# A minibinder for phosphoribosylglycinamide formyltransferase, swap by swap

Our target is phosphoribosylglycinamide formyltransferase from Termititenax, an enzyme of purine biosynthesis.

Here is its sequence: MLNLAVLISGRGSNLQALQKNIESGILQGKAQIAVVLANKATAAGLTFAREHGLQTMVCPAEKDVLAGLAKQQIDLICLAGYMRLLSADFVNQYKGKLINIHPTLLPKYPGLHVHEKVLAAGEKESGCTVHYVDTGADTGQIIAQRKVPVLPDDTPETLAARVLEQEHVLYSQVILQIANAVSVL

And here is our starting binder, 71 residues long: QSVKDENGNIDFERLFKLMRALAKAPPIGEPIRYIILGRLTPEQKAAFKEFILKHYGDEAYALFKDPIESR

Predicted complex (target, then binder):
Amino acid sequence: MLNLAVLISGRGSNLQALQKNIESGILQGKAQIAVVLANKATAAGLTFAREHGLQTMVCPAEKDVLAGLAKQQIDLICLAGYMRLLSADFVNQYKGKLINIHPTLLPKYPGLHVHEKVLAAGEKESGCTVHYVDTGADTGQIIAQRKVPVLPDDTPETLAARVLEQEHVLYSQVILQIANAVSVL
Amino acid sequence: QSVKDENGNIDFERLFKLMRALAKAPPIGEPIRYIILGRLTPEQKAAFKEFILKHYGDEAYALFKDPIESR
């Protein structure tokens, strides 16, 4: 069973989807969320985490994240709407153990405001990408992607919602793939 | 295939062969080596290092040094 740390900055809708899949979905018996780390106490995802009996920590600085991760055996660190940059030293220390989900078909549209950019470019497709985190923004090795159509009347909000539905599927599928690969121990 | 024998002990030959196979699968398998080896105790990591050096030599150990010696 994988021990996960989940890093959030806000509501953490991917955190919620992961926990639902652990409780009653494809991650049941495959993973558990050992800790939820948020860079601010006001992150609404902390309330969700506590209501589900998950350990939480408020980590305003990277040193606090390191301290929280060191308190227990963490197999995989999952970024879920985490908006702080991680240092090269952090990324290198957790090499192979640090994944993110991004709401575009990387390498296209890294960074922020991506749904507005996708729509402005006239793209016919969008999607989400799970990747390993390296020292660049959204530049790490791609693990998997899921595509969605861009519809003629999409707003950033309707496109974001369609992409988010696929994020909730894809992130758990990747974590399951990693859990099955590690189960040889 | 499990890397543990009938007694639940790690078979280092099986583990070495798995790590070597994963090293050749860089999109997914190559990084997974860090998770698998990160689950070993410090004593198990030291024993695995000695096994590799004894049976496969320095060049083989260099290929797995990072995931064995990382956090």
């Amino acid at each position: 069973m994988l021990n996960l740390a989940v890093l959030i900055s806000g509501r953490g809708s991917n955190l919620q989807a992961l926990q639902k899949n652990i409780e009653s979905g494809i991650l049941q018996g495959k993973a558990q969320i050992a800790v939820v780390l948020a860079n601010k106490a006001t992150a609404a995802g902390l309330t969700f985490a506590r209501e589900h009996g998950l350990q939480t920590m408020v980590c305003p600085a990277e040193k606090d994240v390191l301290a929280g991760l060191a308190k227990q055996q963490i197999d995989l660190i999952c970024l879920a709407g985490y908006m702080r940059l991680l240092s090269a030293d952090f990324v290198n220390q957790y090499k192979g153990k640090l994944i993110n989900i991004h709401p575009t078909l990387l390498p296209k549209y890294p960074g922020l405001h991506v749904h507005e950019k996708v729509l402005a470019a006239g793209e016919k497709e969008s999607g989400c990408t799970v990747h390993y985190v390296d020292t660049g923004a959204d530049t790490g090795q791609i693990i998997a992607q899921r595509k969605v159509p861009v519809l003629p009347d999409d707003t950033p909000e309707t496109l974001a919602a369609r992409v988010l539905e696929q994020e909730h599927v894809l992130y758990s599928q990747v974590i399951l793939q990693i859990a099955n690969a590690v189960s040889v121990l | 295939q499990s890397v543990k024998d009938e007694n639940g002990n790690i078979d280092f030959e099986r583990l070495f062969k798995l790590m070597r196979a994963l090293a050749k699968a860089p999109p997914i398998g190559e990084p997974i080596r860090y998770i698998i080896l990160g689950r070993l105790t410090p004593e198990q990591k030291a024993a695995f290092k000695e096994f590799i050096l004894k049976h496969y030599g320095d060049e083989a150990y260099a290929l797995f040094k990072d995931p064995i010696e990382s956090r």

The site runs along the target's last helix, past I178, A181, V182 and V184, to the terminal L185. Nearby are its strand residues Y132 and I143, and loops carrying D75, K95, G96 and K97.

Every structure and outcome we'll discuss is computed, with nothing measured. Each design is built on the best design so far and compared with it. Swaps are always in the binder, and the residues they touch are the target's.

## I32F + Y34Q + R71T

We begin on the binder's second helix, where I32 rests on A181 and Y34 on K95 and G96. R71, at the tail, sits near the like-charged K97. The predicted consequence of these swaps is a large loss of binding. No reliable complex emerges, so we can't separate their effects.

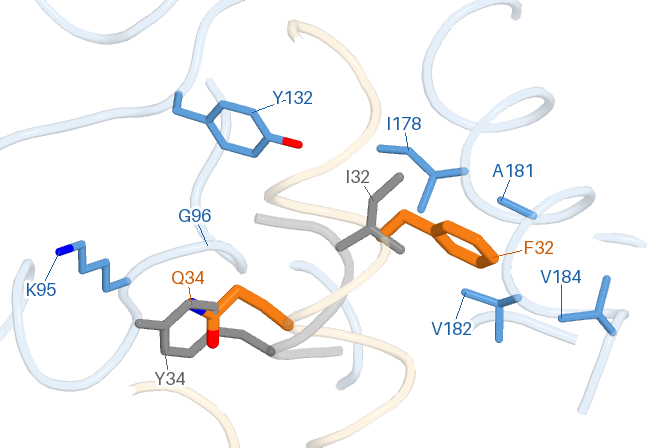
I32F and Y34Q near the target's K95, G96 and A181, with old side chains gray, new ones orange and target residues blue. Here and below, any dashes link polar atoms that lie close in one sampled model; the text counts only contacts that most of the models share.

## P27Y + P31F + I32M

P27, just before that helix, grazes Y132, Q141 and I142; P31 lies against Y132, and I32 against A181. These swaps are predicted to leave a much poorer binder, with no dependable placement. All three side chains grow or lengthen, so crowding is one possibility.

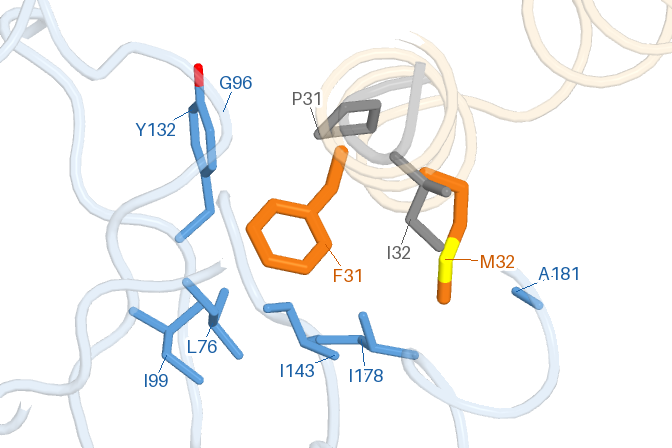
P31F and I32M beside the target's Y132, I178 and A181.

## I28M + P31D + Y34T

I28 touches I143 and Q177, P31 touches Y132, and Y34 covers K95 and G96. Of the two designs, the starting one is predicted to bind far better. The variant has no convincing position, perhaps because it puts a charge against an aromatic ring while giving up a ring of its own.

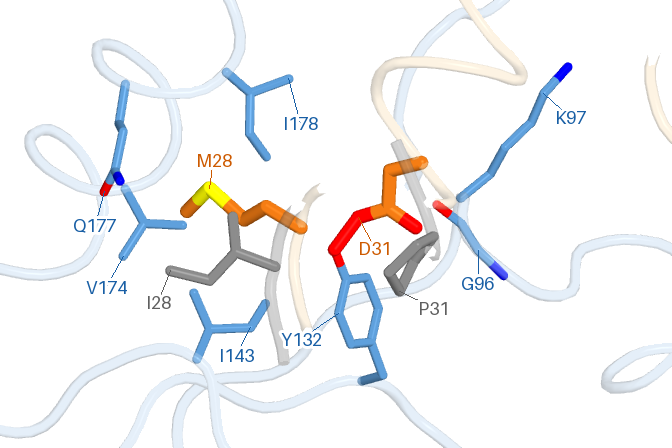
I28M and P31D near the target's Y132, I143 and Q177.

## V3L + Y34F

V3, in the binder's opening loop, makes a backbone-to-backbone hydrogen bond with V184 and nestles against V184 and L185. Y34 lies on K95 and G96. The computed verdict is destabilizing for binding. Both swaps look conservative, but the binder's placement becomes uncertain, leaving no contacts to explain why.

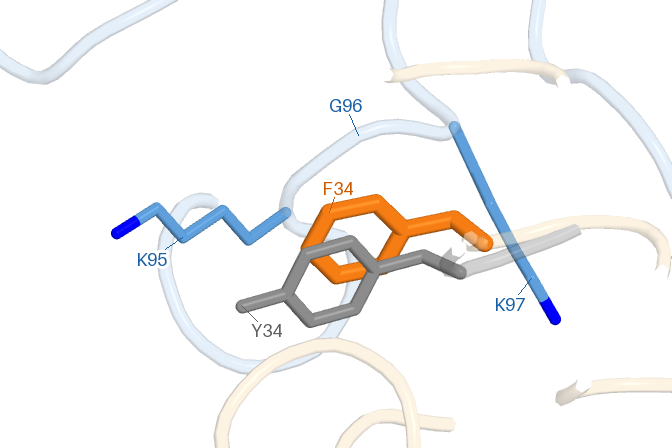
Y34F with the target's K95, G96 and K97.

## K4L + P31Y + R39S

Let's talk about K4, which touches L185; P31, which touches Y132; and R39. That arginine forms a salt bridge with D75, hydrogen-bonds to M1's backbone and leans on V182 and L185. The swaps are predicted to hurt binding.

L4 keeps its contact and Y31 reaches G96 and Q141 as well, but S39 only brushes Q73 and L185. Losing the arginine's polar anchors is the likeliest cost, though it isn't tested alone.

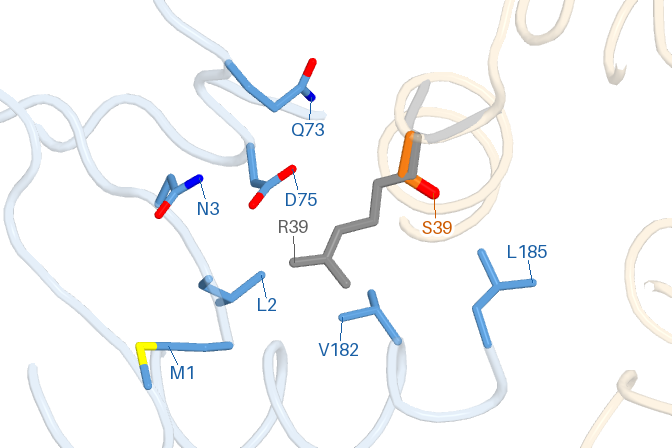
R39S near the target's M1, D75, V182 and L185.

## S2Y + I32L + I36R

S2 hydrogen-bonds to V184's backbone, I32 meets A181, and I36 sits on V182 and L185. The modelled result is a steep drop in binding, without a trustworthy complex. Arginine brings charge onto a greasy patch, and tyrosine probably can't reproduce serine's short bond; either could matter.

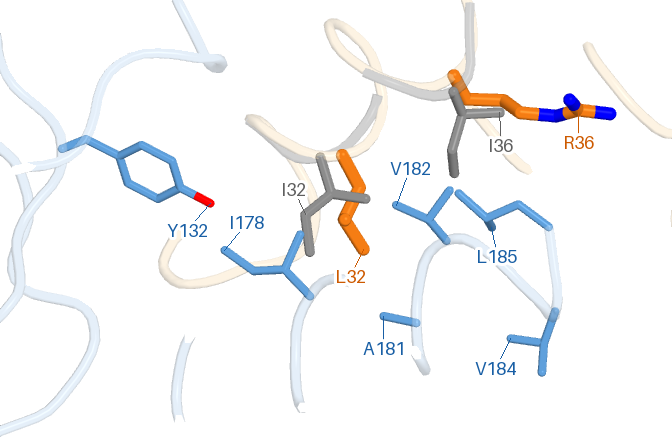
I36R and I32L near the target's A181, V182 and L185.

## I35V

I35, on the second helix, lies against D75 and V182. Trimming it by one carbon is predicted to leave a poorer binder. V35 keeps those neighbors and adds I178, but the binder's V3 loses L185 and its I28 loses I143. The smaller side chain may shift how the whole binder sits.

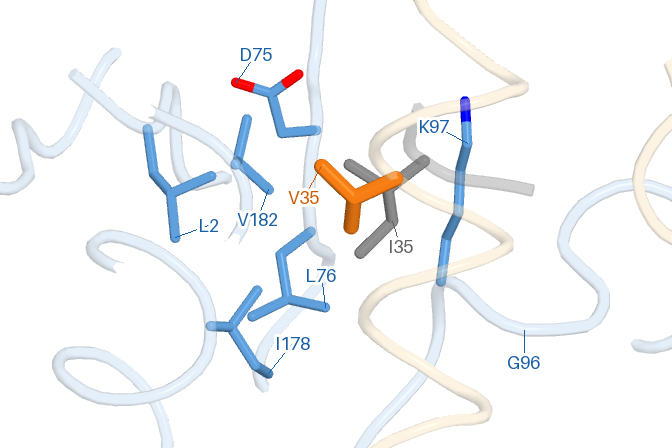
I35V among the target's D75, I178 and V182.

## I28M + Y34F

Again we take I28, on I143 and Q177, and Y34, on K95 and G96. Which design binds better? In the prediction, neither: they come out about even, and we keep the starting sequence.

M28 retains its partners and adds I178, while F34 lies where tyrosine did. So the hydroxyl seems dispensable, which casts suspicion on V3L in the earlier pairing.

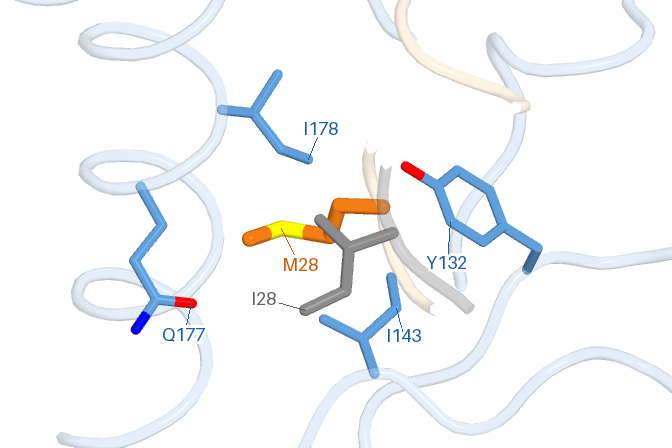
I28M beside the target's I143, Q177 and I178.

## E30P

E30, early in the second helix, has no lasting contact with the target. The computed verdict on proline here is stabilizing for binding, and this becomes the best design so far.

P30 makes no steady contact either, but its neighbor P31 now reaches G96. Proline restricts the backbone and can suit a helix's first turn, so it may help hold this stretch in shape.

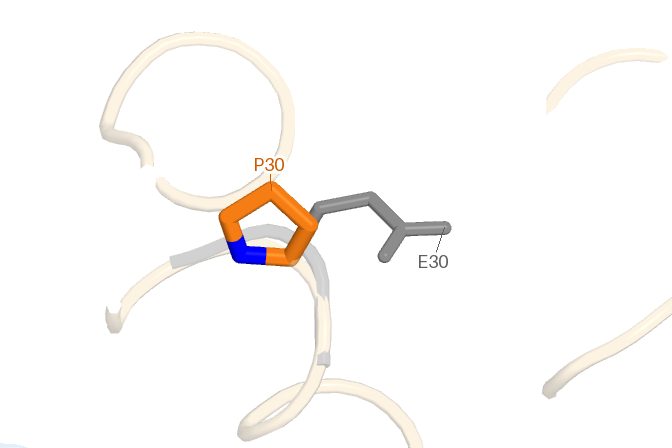
E30P, with no target residue close enough to be drawn.

## Q1E + I32E

Now consider Q1, which skims V184, and I32, currently against I178 and A181. Making both glutamate is predicted to hurt binding badly, and the binder finds no secure position. I suspect position 32, since burying a carboxylate against nonpolar side chains is costly.

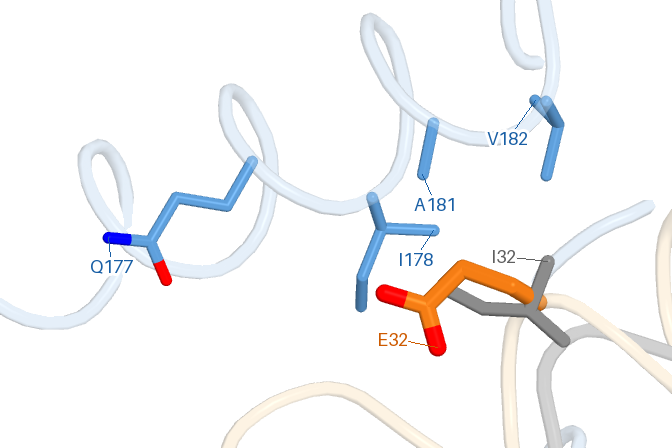
I32E facing the target's I178, A181 and V182.

## Y34N

Here we change only Y34, whose ring lies over K95 and G96. The predicted consequence is a large loss, with no credible complex. Since phenylalanine was tolerated alongside I28M, the ring probably matters: it can lie flat on glycine and on lysine's carbon chain, a surface asparagine is too small to cover.

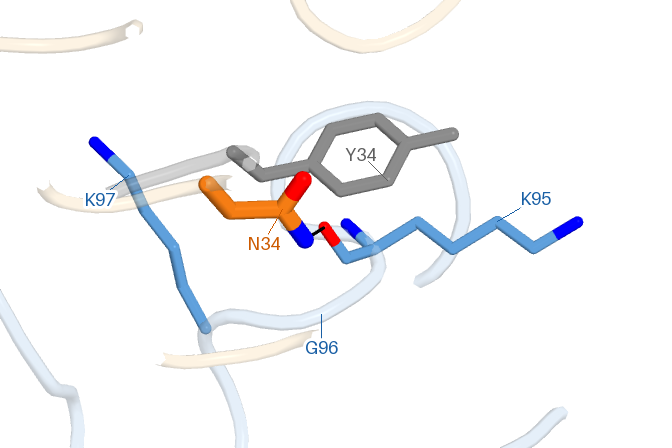
Y34N beside the target's K95, G96 and K97.

## P27E + Y34F + I35L

P27 now sits against Q141, I142 and I143. Y34 covers K95 and G96, and I35 meets D75 and V182. These swaps are predicted to leave a far weaker binder, whose placement is unresolved. Y34F has been tolerated once, so the lost proline or the altered branching at 35 seems more suspect.

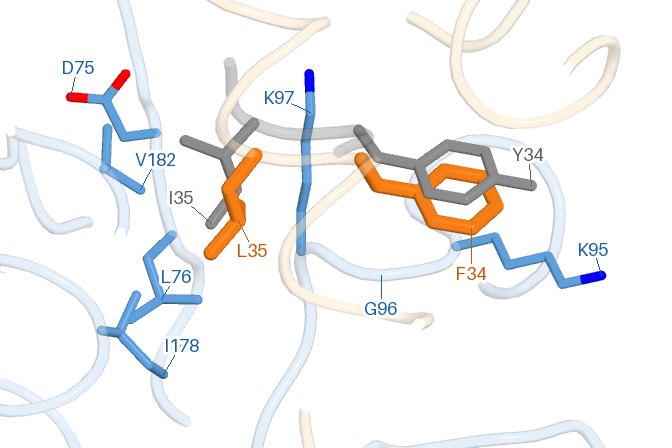
I35L and Y34F near the target's D75, K95, G96 and V182.

## K4R + D11I + G38S

K4 now only grazes L185, D11 is in a loop without steady target contact, and G38, on the second helix, brushes K97. Of the two designs, the variant is predicted to bind better, so we carry all three swaps forward.

R4 and I11 change little in their contacts, but S38 hydrogen-bonds to K97, and the backbone of the binder's I28 gains a bond to Y132. Those bonds may explain the gain, though no swap can claim it alone.

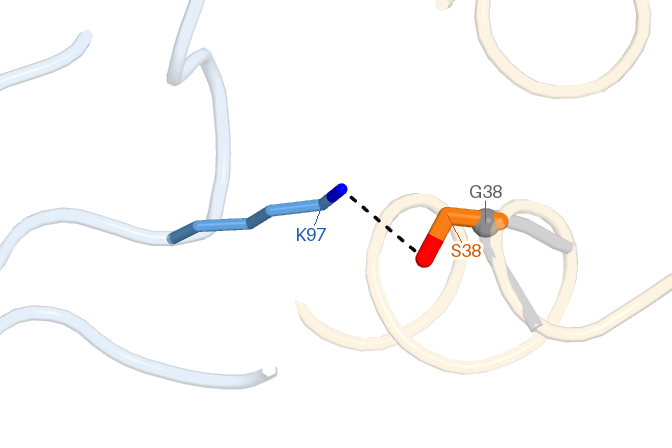
G38S next to the target's K97.

## L18W + A25Q

L18, on the binder's first helix, touches V184, while A25 is in a loop with no regular partner. The computed verdict is stabilizing, and both swaps join the best design so far.

W18 spreads across A181 and V184 and hydrogen-bonds to A181's backbone, and the binder's R4 now bonds to L185's backbone. Q25 makes no steady contact. Tryptophan, offering a broad face and an NH donor, is the plausible contributor, though it isn't tested separately.

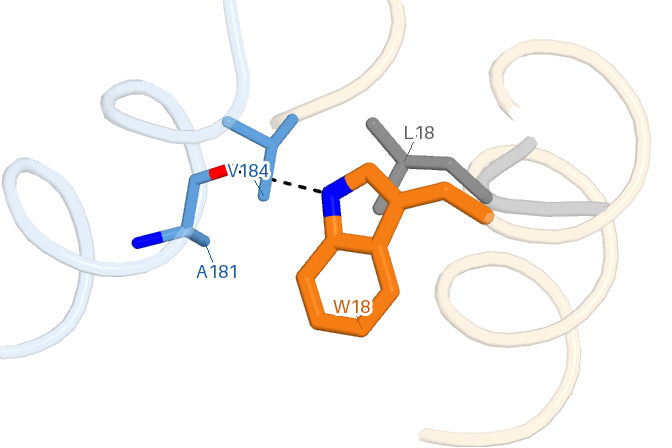
L18W against the target's A181 and V184.

## V3L + I35V

Let's return to V3, on V184 and L185, and I35, on D75 and V182. Together these swaps are predicted to hurt binding severely. Both new residues keep those neighbors, yet the binder loses the hydrogen bonds from S2 to V184, W18 to A181 and I28 to Y132. As with I35V alone, a small change in shape seems to disturb distant contacts.

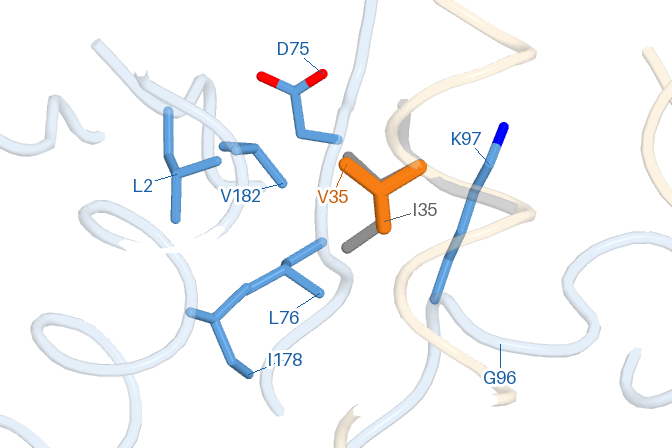
I35V with the target's D75, I178 and V182.

## P27V + L40F

P27 rests on Q141, I142 and I143, and L40, just past the second helix, skims L185. The modelled consequence is a large loss. V27 lets go of I142, and F40 has no steady contact. Hydrogen bonds from the binder's V3, W18 and I28 also vanish, perhaps because proline was holding its loop in register.

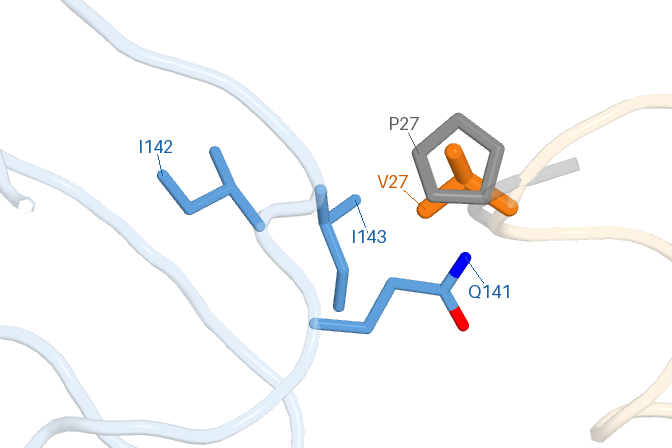
P27V beside the target's Q141, I142 and I143.

## What this target wants

The best design overall carries K4R + D11I + L18W + A25Q + E30P + G38S. It is predicted to bind far better than the start, with a confidently modelled interface.

Its sequence is: QSVRDENGNIIFERLFKWMRALAKQPPIGPPIRYIILSRLTPEQKAAFKEFILKHYGDEAYALFKDPIESR

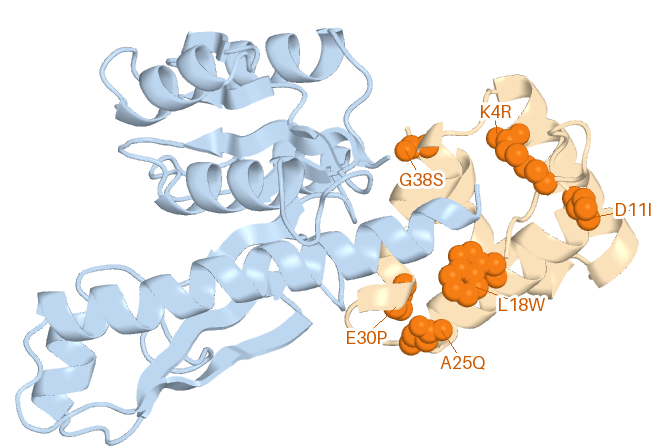
The whole final complex, target pale blue and binder pale orange, with side chains that differ from the start as orange spheres.

The predictions favor a closely fitted nonpolar face on the binder: prolines at 27 and 31 near the target's I143 and Y132, and isoleucines at 28, 32, 35 and 36 along its last helix. Methionine appears tolerable at 28. Position 34 wants an aromatic ring over the target's K95 and G96.

Around that core, they favor polar anchors. The binder's S2, V3, R4 and W18 hydrogen-bond to backbone at the target's C-terminal end, while its R39 pairs with the target's D75 and its D66 with K95. Proline at 30 helps without steady contact. Serine at 38 is less certain, since its bond to the target's K97 isn't evident in the final complex.

They argue against shrinking I35 or removing the ring at 34. More tentatively, since these swaps came in groups, avoid charges on the nonpolar face, leucine at 3, and replacing P27, I32 or R39.